The target was a DUF493 domain-containing protein from Bacteroidota: MFMQSPQSPFGNNEKLKFPLSYDLKIIVISGNNHDDNKAMCEQIFVKLNVRFSNWRQKESKKGKYTSYTVHVRIIDEMMMKQLYAELNSIPGIKMAI

The starting design was an 81-residue minibinder: DEEEFDFDDEEFVKKWEKFKKALKKGQLKEIERIRREFKRILKKALKSKKMTLKQFKLYLKIANFPLDNYIEQFYESLKNQ

This is the structural model for those sequences.
């Protein structure tokens, strides 16, 4: 069991303040339709009541991955935890950050 | 192909896969090394004046959040075995 989160190497324990808006990056294996990939993520956003806008994407240098960027608004820490947990559980999504 | 500007999506995925592998093996020093690599990316953006100090502190915490959350979820899953 992990008793506590590791602290920042800068010695700063400051917690995030909500609501929080930022550009979320979602990296997936290339090959699937962009609209299908976005729909999978949007099902999670809608389920968790995460506002989102301004999708864009690019291919990695060798085309192996597609990086999606979407602006999100997160209203509390629980929503943020659930968002990353659900995104990371989708097969084909390699990373969300 | 080794340019510092070209920390691209493949490098992020590689660091993330190493993080998950190190966590599964209980390699705490390696986990902390990988955290420092992610933070180094943000420090470069700060030094390039692409973000303010306030923004840096925010994105530092945001970048740590998926790592911390994954660790929490991993250990929680072990309790159910």
């Amino acid at each position: 069991m992990f008793m506590q989160s590791p602290q920042s190497p800068f010695g700063n324990n400051e917690k995030l303040k909500f609501p929080l808006s930022y550009d979320l990056k979602i990296i997936v294996i290339s090959g699937n339709n962009h609209d299908d990939n976005k729909a999978m993520c949007e099902q999670i956003f809608v389920k968790l009541n995460v506002r989102f806008s301004n999708w864009r994407q690019k291919e990695s240098k060798k085309g192996k991955y597609t990086s999606y960027t979407v602006h999100v608004r997160i209203i509390d820490e629980m929503m943020m935890k659930q968002l990353y947990a659900e995104l990371n559980s989708i097969p084909g999504i390699k990373m969300a950050i | 192909d080794e340019e510092e500007f070209d920390f691209d999506d493949e490098e992020f995925v590689k660091k993330w896969e190493k993080f998950k592998k190190a966590l599964k093996k209980g390699q705490l020093k390696e986990i902390e090394r990988i955290r420092r690599e992610f933070k180094r990316i943000l420090k470069k953006a700060l030094k390039s004046k692409k973000m303010t100090l306030k923004q840096f502190k925010l994105y530092l915490k945001i970048a740590n959040f998926p790592l911390d959350n994954y660790i929490e979820q991993f250990y929680e899953s072990l309790k159910n075995q």

The site combined nonpolar strand residues (Ile27, Met95, Ile97), a helix face (Glu77 to Asn88) and several lysines. The binder's first helix lay against target Ile27, Tyr65, Lys94 and Met95, while its third covered Leu16, Tyr22 and the helix face. All structures, gains, losses and neutral results described here were computed, not measured.

Round 1 introduced Leu58Pro+Ile71Leu into the binder's third helix, where Leu58 grazed target Leu20 and Ile71 had no lasting partner. The predicted loss was large, and the edits were dropped. No reliable pose emerged, plausibly because proline, which lacks a backbone amide hydrogen, disrupted the helix.

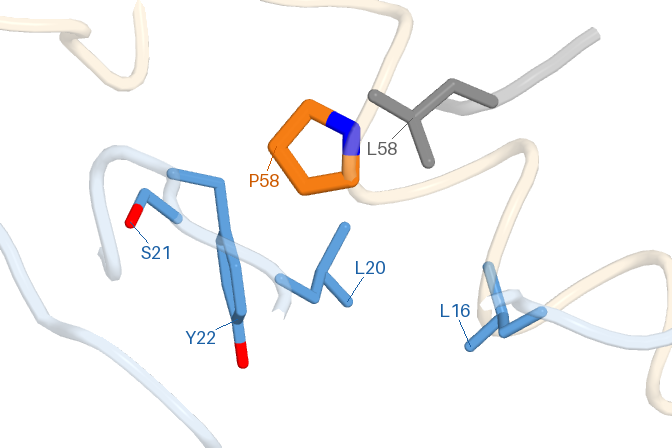
Leu58Pro is overlaid on the earlier pose, with the old side chain gray, the new one orange, and target Leu16, Leu20, Ser21 and Tyr22 blue. In every panel, a dashed line is a polar contact in that particular model; the text follows the consensus of the predictions, so the two can differ.

Round 2 tried Asn69Asp in the same helix. Asn69 rested on target Lys81 and hydrogen-bonded to its backbone. The variant was predicted to bind more weakly and was discarded. Aspartate only brushed target Lys81, Tyr84 and Ala85, probably because a carboxylate cannot replace the amide as a hydrogen-bond donor.

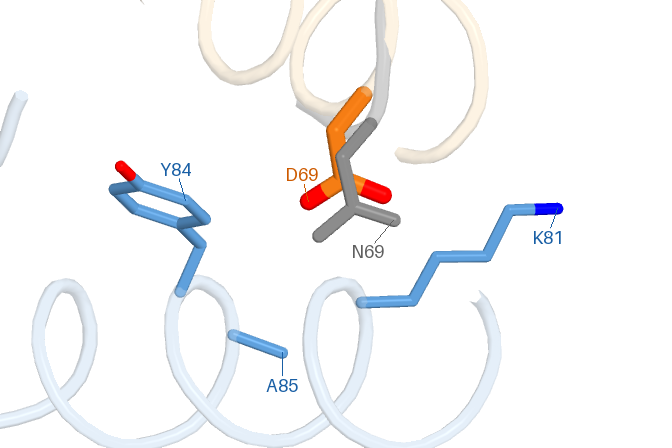
Asn69Asp is shown beside target Lys81, Tyr84 and Ala85.

In round 3, Glu4Pro+Gln73Leu changed an unengaged residue in the binder's N-terminal loop and a third-helix residue that skimmed target Ala85. The pair was predicted to be beneficial and was kept. Leu73 packed against Ala85, binder Tyr59 reached target Ile97, and Pro4 made no steady contact. Better nonpolar packing or a stiffer loop may have helped.

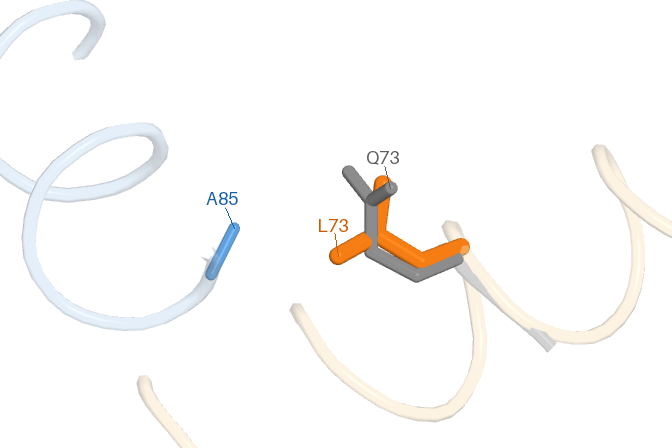
Gln73Leu is shown with target Ala85.

Round 4 applied Lys61Trp+Phe65Tyr+Glu72Gln to the third helix. Binder Lys61 and Glu72 formed salt bridges with target Glu14 and Lys81, respectively, and Phe65 nestled among target Leu16, Glu77, Met80, Lys81 and Tyr84. The set was predicted to destabilize the complex and was rejected. In a shifted pose, Trp61 took over most of those nonpolar contacts, the new tyrosine hardly reached Lys81, and Gln72 had no partner. The added hydroxyl may have been hard to bury, though the lost salt bridges could also account for the result.

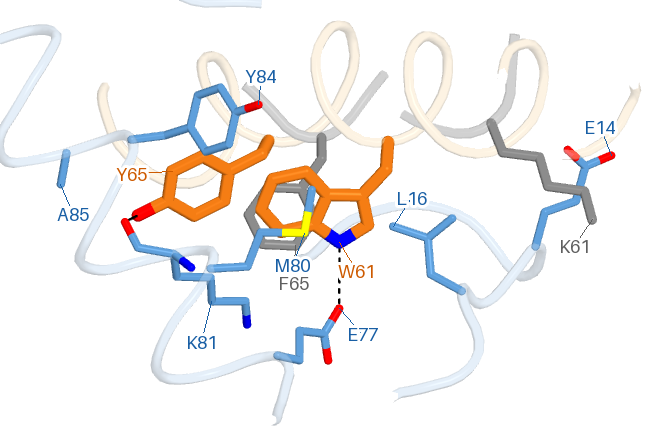
Phe65Tyr+Lys61Trp is shown among target Glu14, Leu16, Glu77, Met80, Lys81 and Tyr84.

Round 5, Phe5Ala, removed a loop ring that lay on target Asp23, Lys25 and Thr69. Predicted to bind more tightly, this became the best design so far. Ala5 formed a backbone hydrogen bond with Lys25, and binder Pro4 met Thr69, although Tyr59 left target Ile97. The smaller side chain probably let the loop backbone approach the target strand.

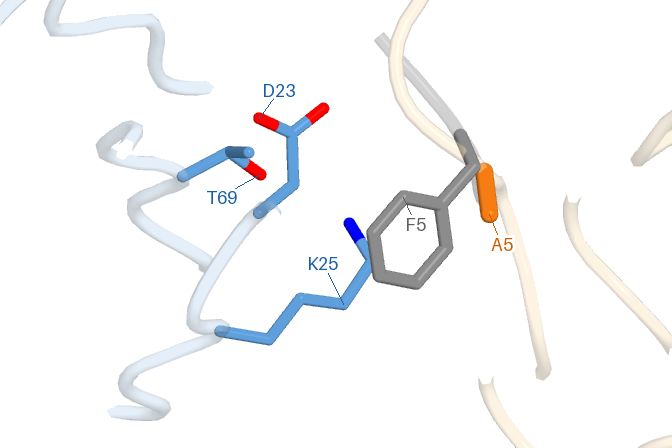
Phe5Ala is shown near target Asp23, Lys25 and Thr69.

Round 6 tested Glu10Asp in the first helix. Glu10 hydrogen-bonded to target Ser60 and the Lys62 backbone and leaned on target Tyr65. The edit was predicted to be neutral and was not kept. Asp10 retained only the Tyr65 contact, suggesting that those hydrogen bonds contributed little.

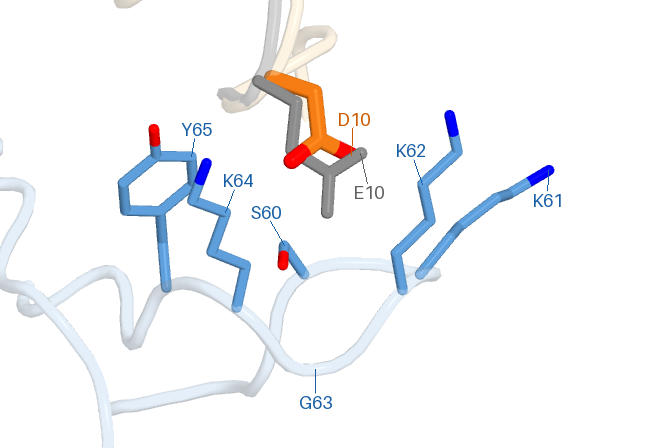
Glu10Asp is shown along target residues Ser60 to Tyr65.

Round 7 combined Glu2Arg+Phe12Met+Leu58Ile. Binder Glu2 grazed target Arg56, Phe12 covered Met95 and Ile97, and Leu58 now sat against Tyr22. A large predicted loss ruled the set out. The pose moved: Arg2 was unengaged, Met12 kept only Met95, Ile58 touched target Leu16, Leu20 and Tyr22, and binder Trp16 lost its hydrogen bond to target Lys94. Branched Ile58 may have repositioned the helix, but no edit was isolated.

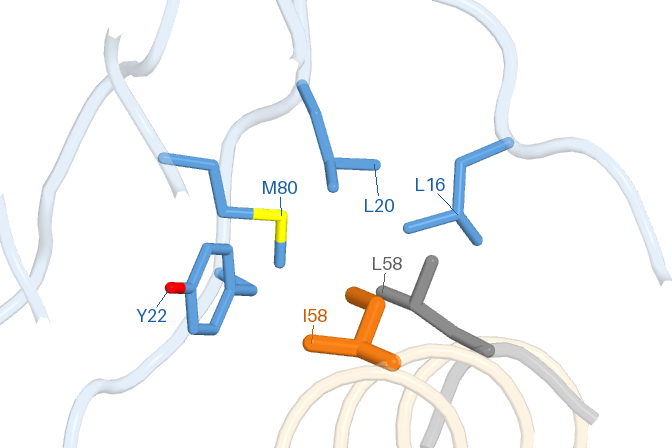
Leu58Ile is shown with target Leu16, Leu20, Tyr22 and Met80, the old binder overlaid on the new pose.

Round 8 placed Ser48Lys in the second helix, at a position without target contacts. Predicted binding was essentially unchanged, so serine stayed. Lys48 was likewise out of reach, although binder Asp9 gained a salt bridge to target Lys58.

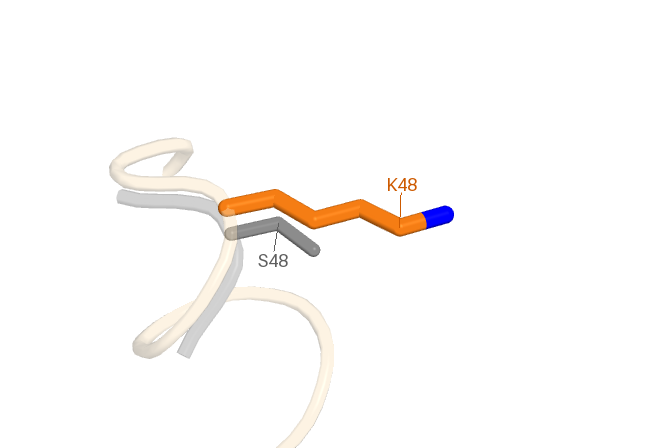
Ser48Lys is shown with no target residue close enough to draw.

In round 9, Pro66Val replaced a third-helix proline touching target Tyr84 and Ile97. The edit was predicted to stabilize the complex and was carried forward. Val66 touched only Tyr84, but binder Ile62 gained target Met80 and Ile97, and Asp9 paired with target Lys25. Some contacts disappeared, including the Ala5 hydrogen bond. Removing proline may have regularized the helix and seated its neighbours better.

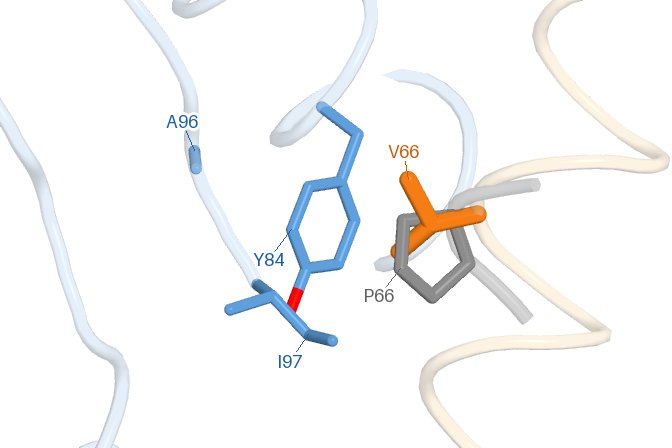
Pro66Val is shown beside target Tyr84, Ala96 and Ile97.

Round 10 made Phe12Leu+Tyr59Asn. Binder Phe12 lay on target Met95 and Ile97, and Tyr59 hydrogen-bonded to the backbone of target Asp23. With neither a gain nor a loss predicted, both were set aside. Leu12 contacted target Lys25, Ile27 and Met95, while Asn59 disengaged. Position 12 apparently did not require a ring.

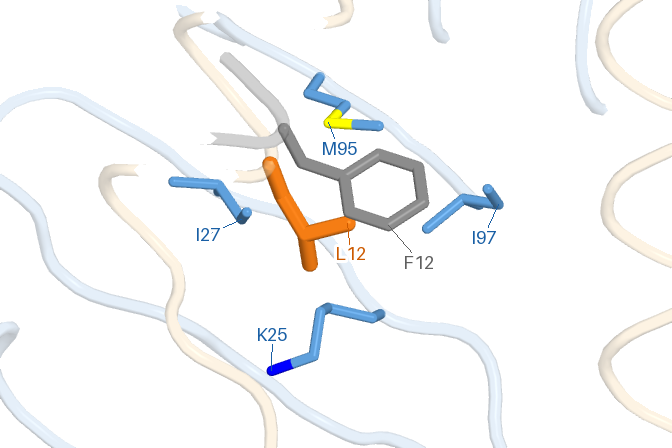
Phe12Leu is shown with target Lys25, Ile27, Met95 and Ile97.

Round 11 brought Glu10Asp+Phe12Ile+Lys61Leu. Binder Glu10 engaged target Ser60 and Tyr65, Phe12 still covered Met95 and Ile97, and binder Lys61 touched target Leu16. A predicted gain made this the best design so far. Asp10 lay against target Lys62 and Tyr65, Ile12 against Met95, and Leu61 against Glu14 and Leu16, while binder Asp6 paired with target Lys25. Leucine plausibly suited nonpolar Leu16 better than lysine did. Glu10Asp alone had been neutral, but the other two edits could not be separated.

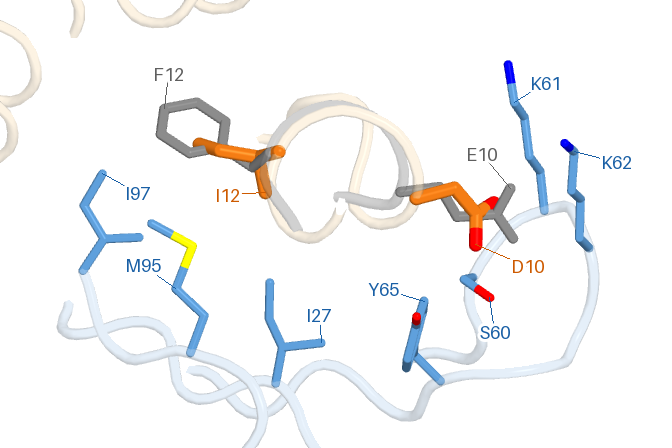
Glu10Asp+Phe12Ile is shown near target Ile27, Ser60, Lys62, Tyr65, Met95 and Ile97.

Round 12 examined Asp9Ser+Tyr70Trp. Binder Asp9 bridged target Lys25 and Lys58 and touched Ile27, whereas Tyr70 skimmed target Asn88. The pair was predicted to be neutral and was left out. Ser9 kept only Ile27, and Trp70 settled on Asn88, so added packing may have offset the lost charge pairs.

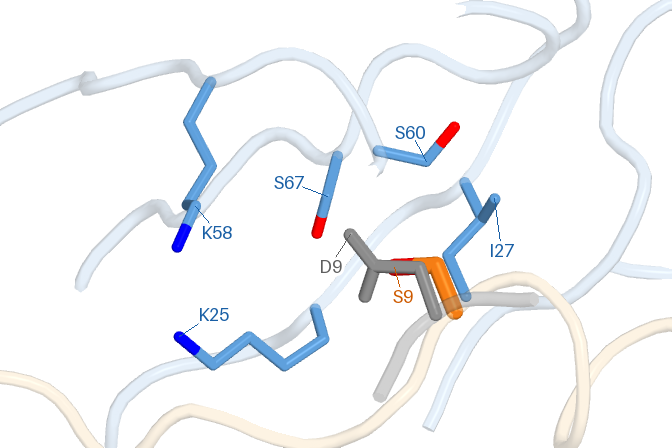
Asp9Ser is shown among target Lys25, Ile27, Lys58, Ser60 and Ser67.

In round 13, Phe7Leu+Tyr70Gln+Leu73Gln altered a loop ring lying on target Lys25 and Ile97, along with the binder residues facing Asn88 and Ala85. Predicted affinity held level, and none was adopted. Leu7 kept Lys25, Gln70 had no partner, and Gln73 still met Ala85. This cast doubt on leucine as the source of the gain in round 3.

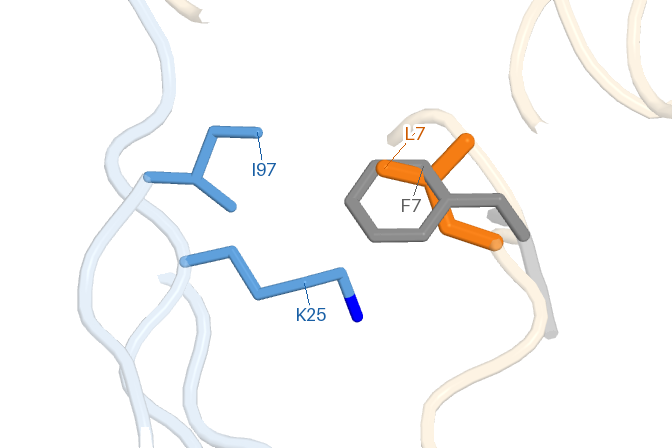
Phe7Leu is shown beside target Lys25 and Ile97.

Round 14 exchanged aromatics with Trp16Tyr+Tyr59Phe. Binder Trp16 and Tyr59 hydrogen-bonded to the target backbone at Lys94 and Asp23, respectively, and Trp16 also covered Met95. The complex was predicted to be about as stable, and the originals stayed. Both bonds vanished, but Tyr16 kept Met95, Phe59 reached target Ile97, and binder Phe7 gained a backbone hydrogen bond to target Lys25, perhaps in compensation.

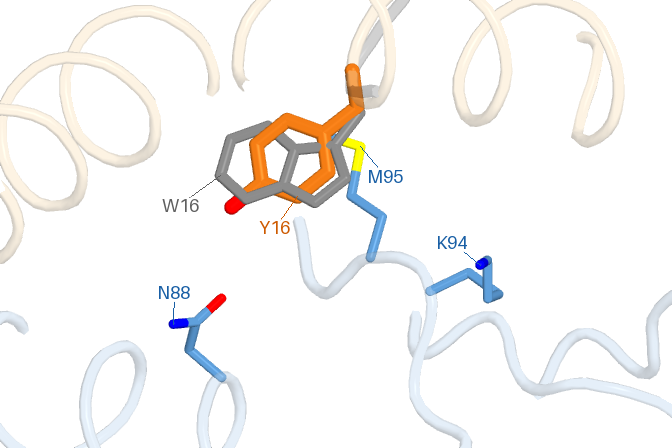
Trp16Tyr is shown with target Asn88, Lys94 and Met95.

Round 15, Phe38Val, shortened a second-helix residue resting on target Met95. It was predicted to be neutral and was not retained. Val38 lost the contact, which was possibly redundant because binder Ile12 and Trp16 also covered Met95.

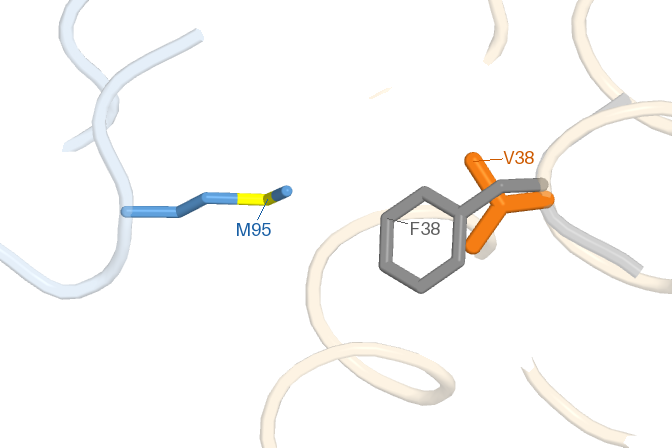
Phe38Val is shown near target Met95.

Round 16 tried Asp8Asn at a loop residue paired with target Lys61. Predicted binding hardly moved, and aspartate remained. Asn8 made no steady contact, suggesting that this salt bridge between loops was worth little.

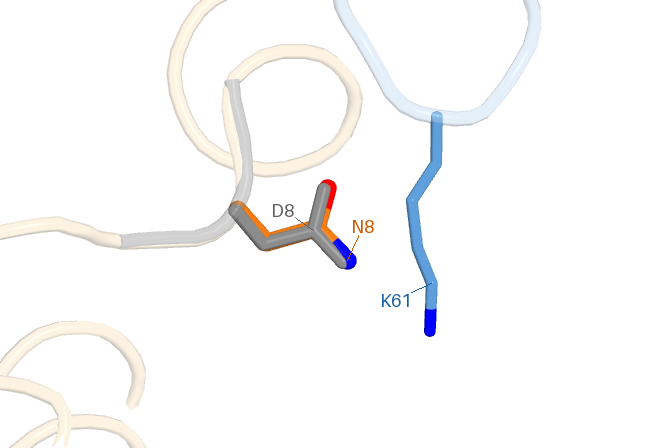
Asp8Asn is shown beside target Lys61.

Round 17, Tyr70Phe, removed the hydroxyl from the binder ring skimming target Asn88. No appreciable change was predicted, and the edit was passed over. Phe70 remained marginal. Binder Asp6 and Asp9 lost their salt bridges to target Lys25, which the local contacts did not explain.

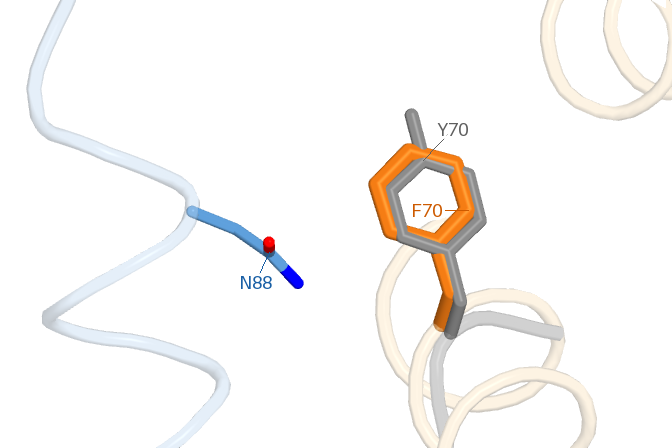
Tyr70Phe is shown with target Asn88.

The best design overall came from round 11 and carried Glu4Pro+Phe5Ala+Glu10Asp+Phe12Ile+Lys61Leu+Pro66Val+Gln73Leu. Its interface was confidently modelled, and it was predicted to bind far more tightly than the start: DEEPADFDDDEIVKKWEKFKKALKKGQLKEIERIRREFKRILKKALKSKKMTLKQFKLYLLIANFVLDNYIELFYESLKNQ

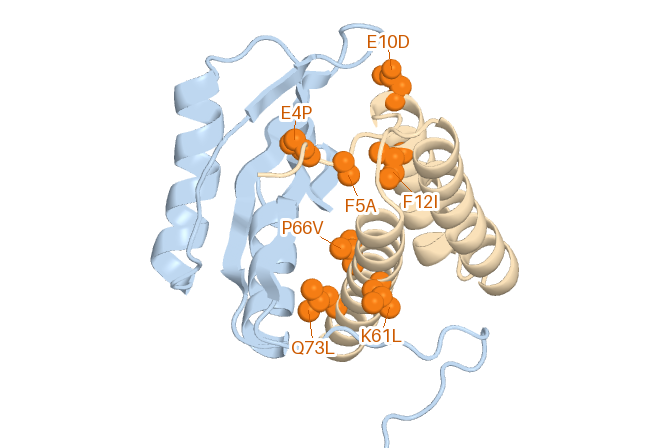
The whole final complex is shown with the target pale blue, the binder pale orange, and side chains differing from the start as orange spheres.

For this target, the predictions favored two nonpolar patches with polar edges. Binder Ile12, Val13 and Trp16 covered the region around target Ile27 and Met95, with latitude in size at positions 12 and 16. Aliphatic residues at binder positions 61, 62 and 66 surrounded Phe65 against target Leu16, Met80 and Tyr84, while an amide at 69 and a carboxylate at 72 engaged target Lys81. A small residue was favored at binder position 5. Acidic residues at 6, 8, 9 and 17 complemented the target's lysines, although the salt bridges from 8 and 9 appeared dispensable. The predictions disfavored proline at 66 and aspartate at 69. Less certainly, because those edits came in groups, they also disfavored proline or isoleucine at 58 and the combination of bulky Trp61, a hydroxyl at 65 and an uncharged residue at 72.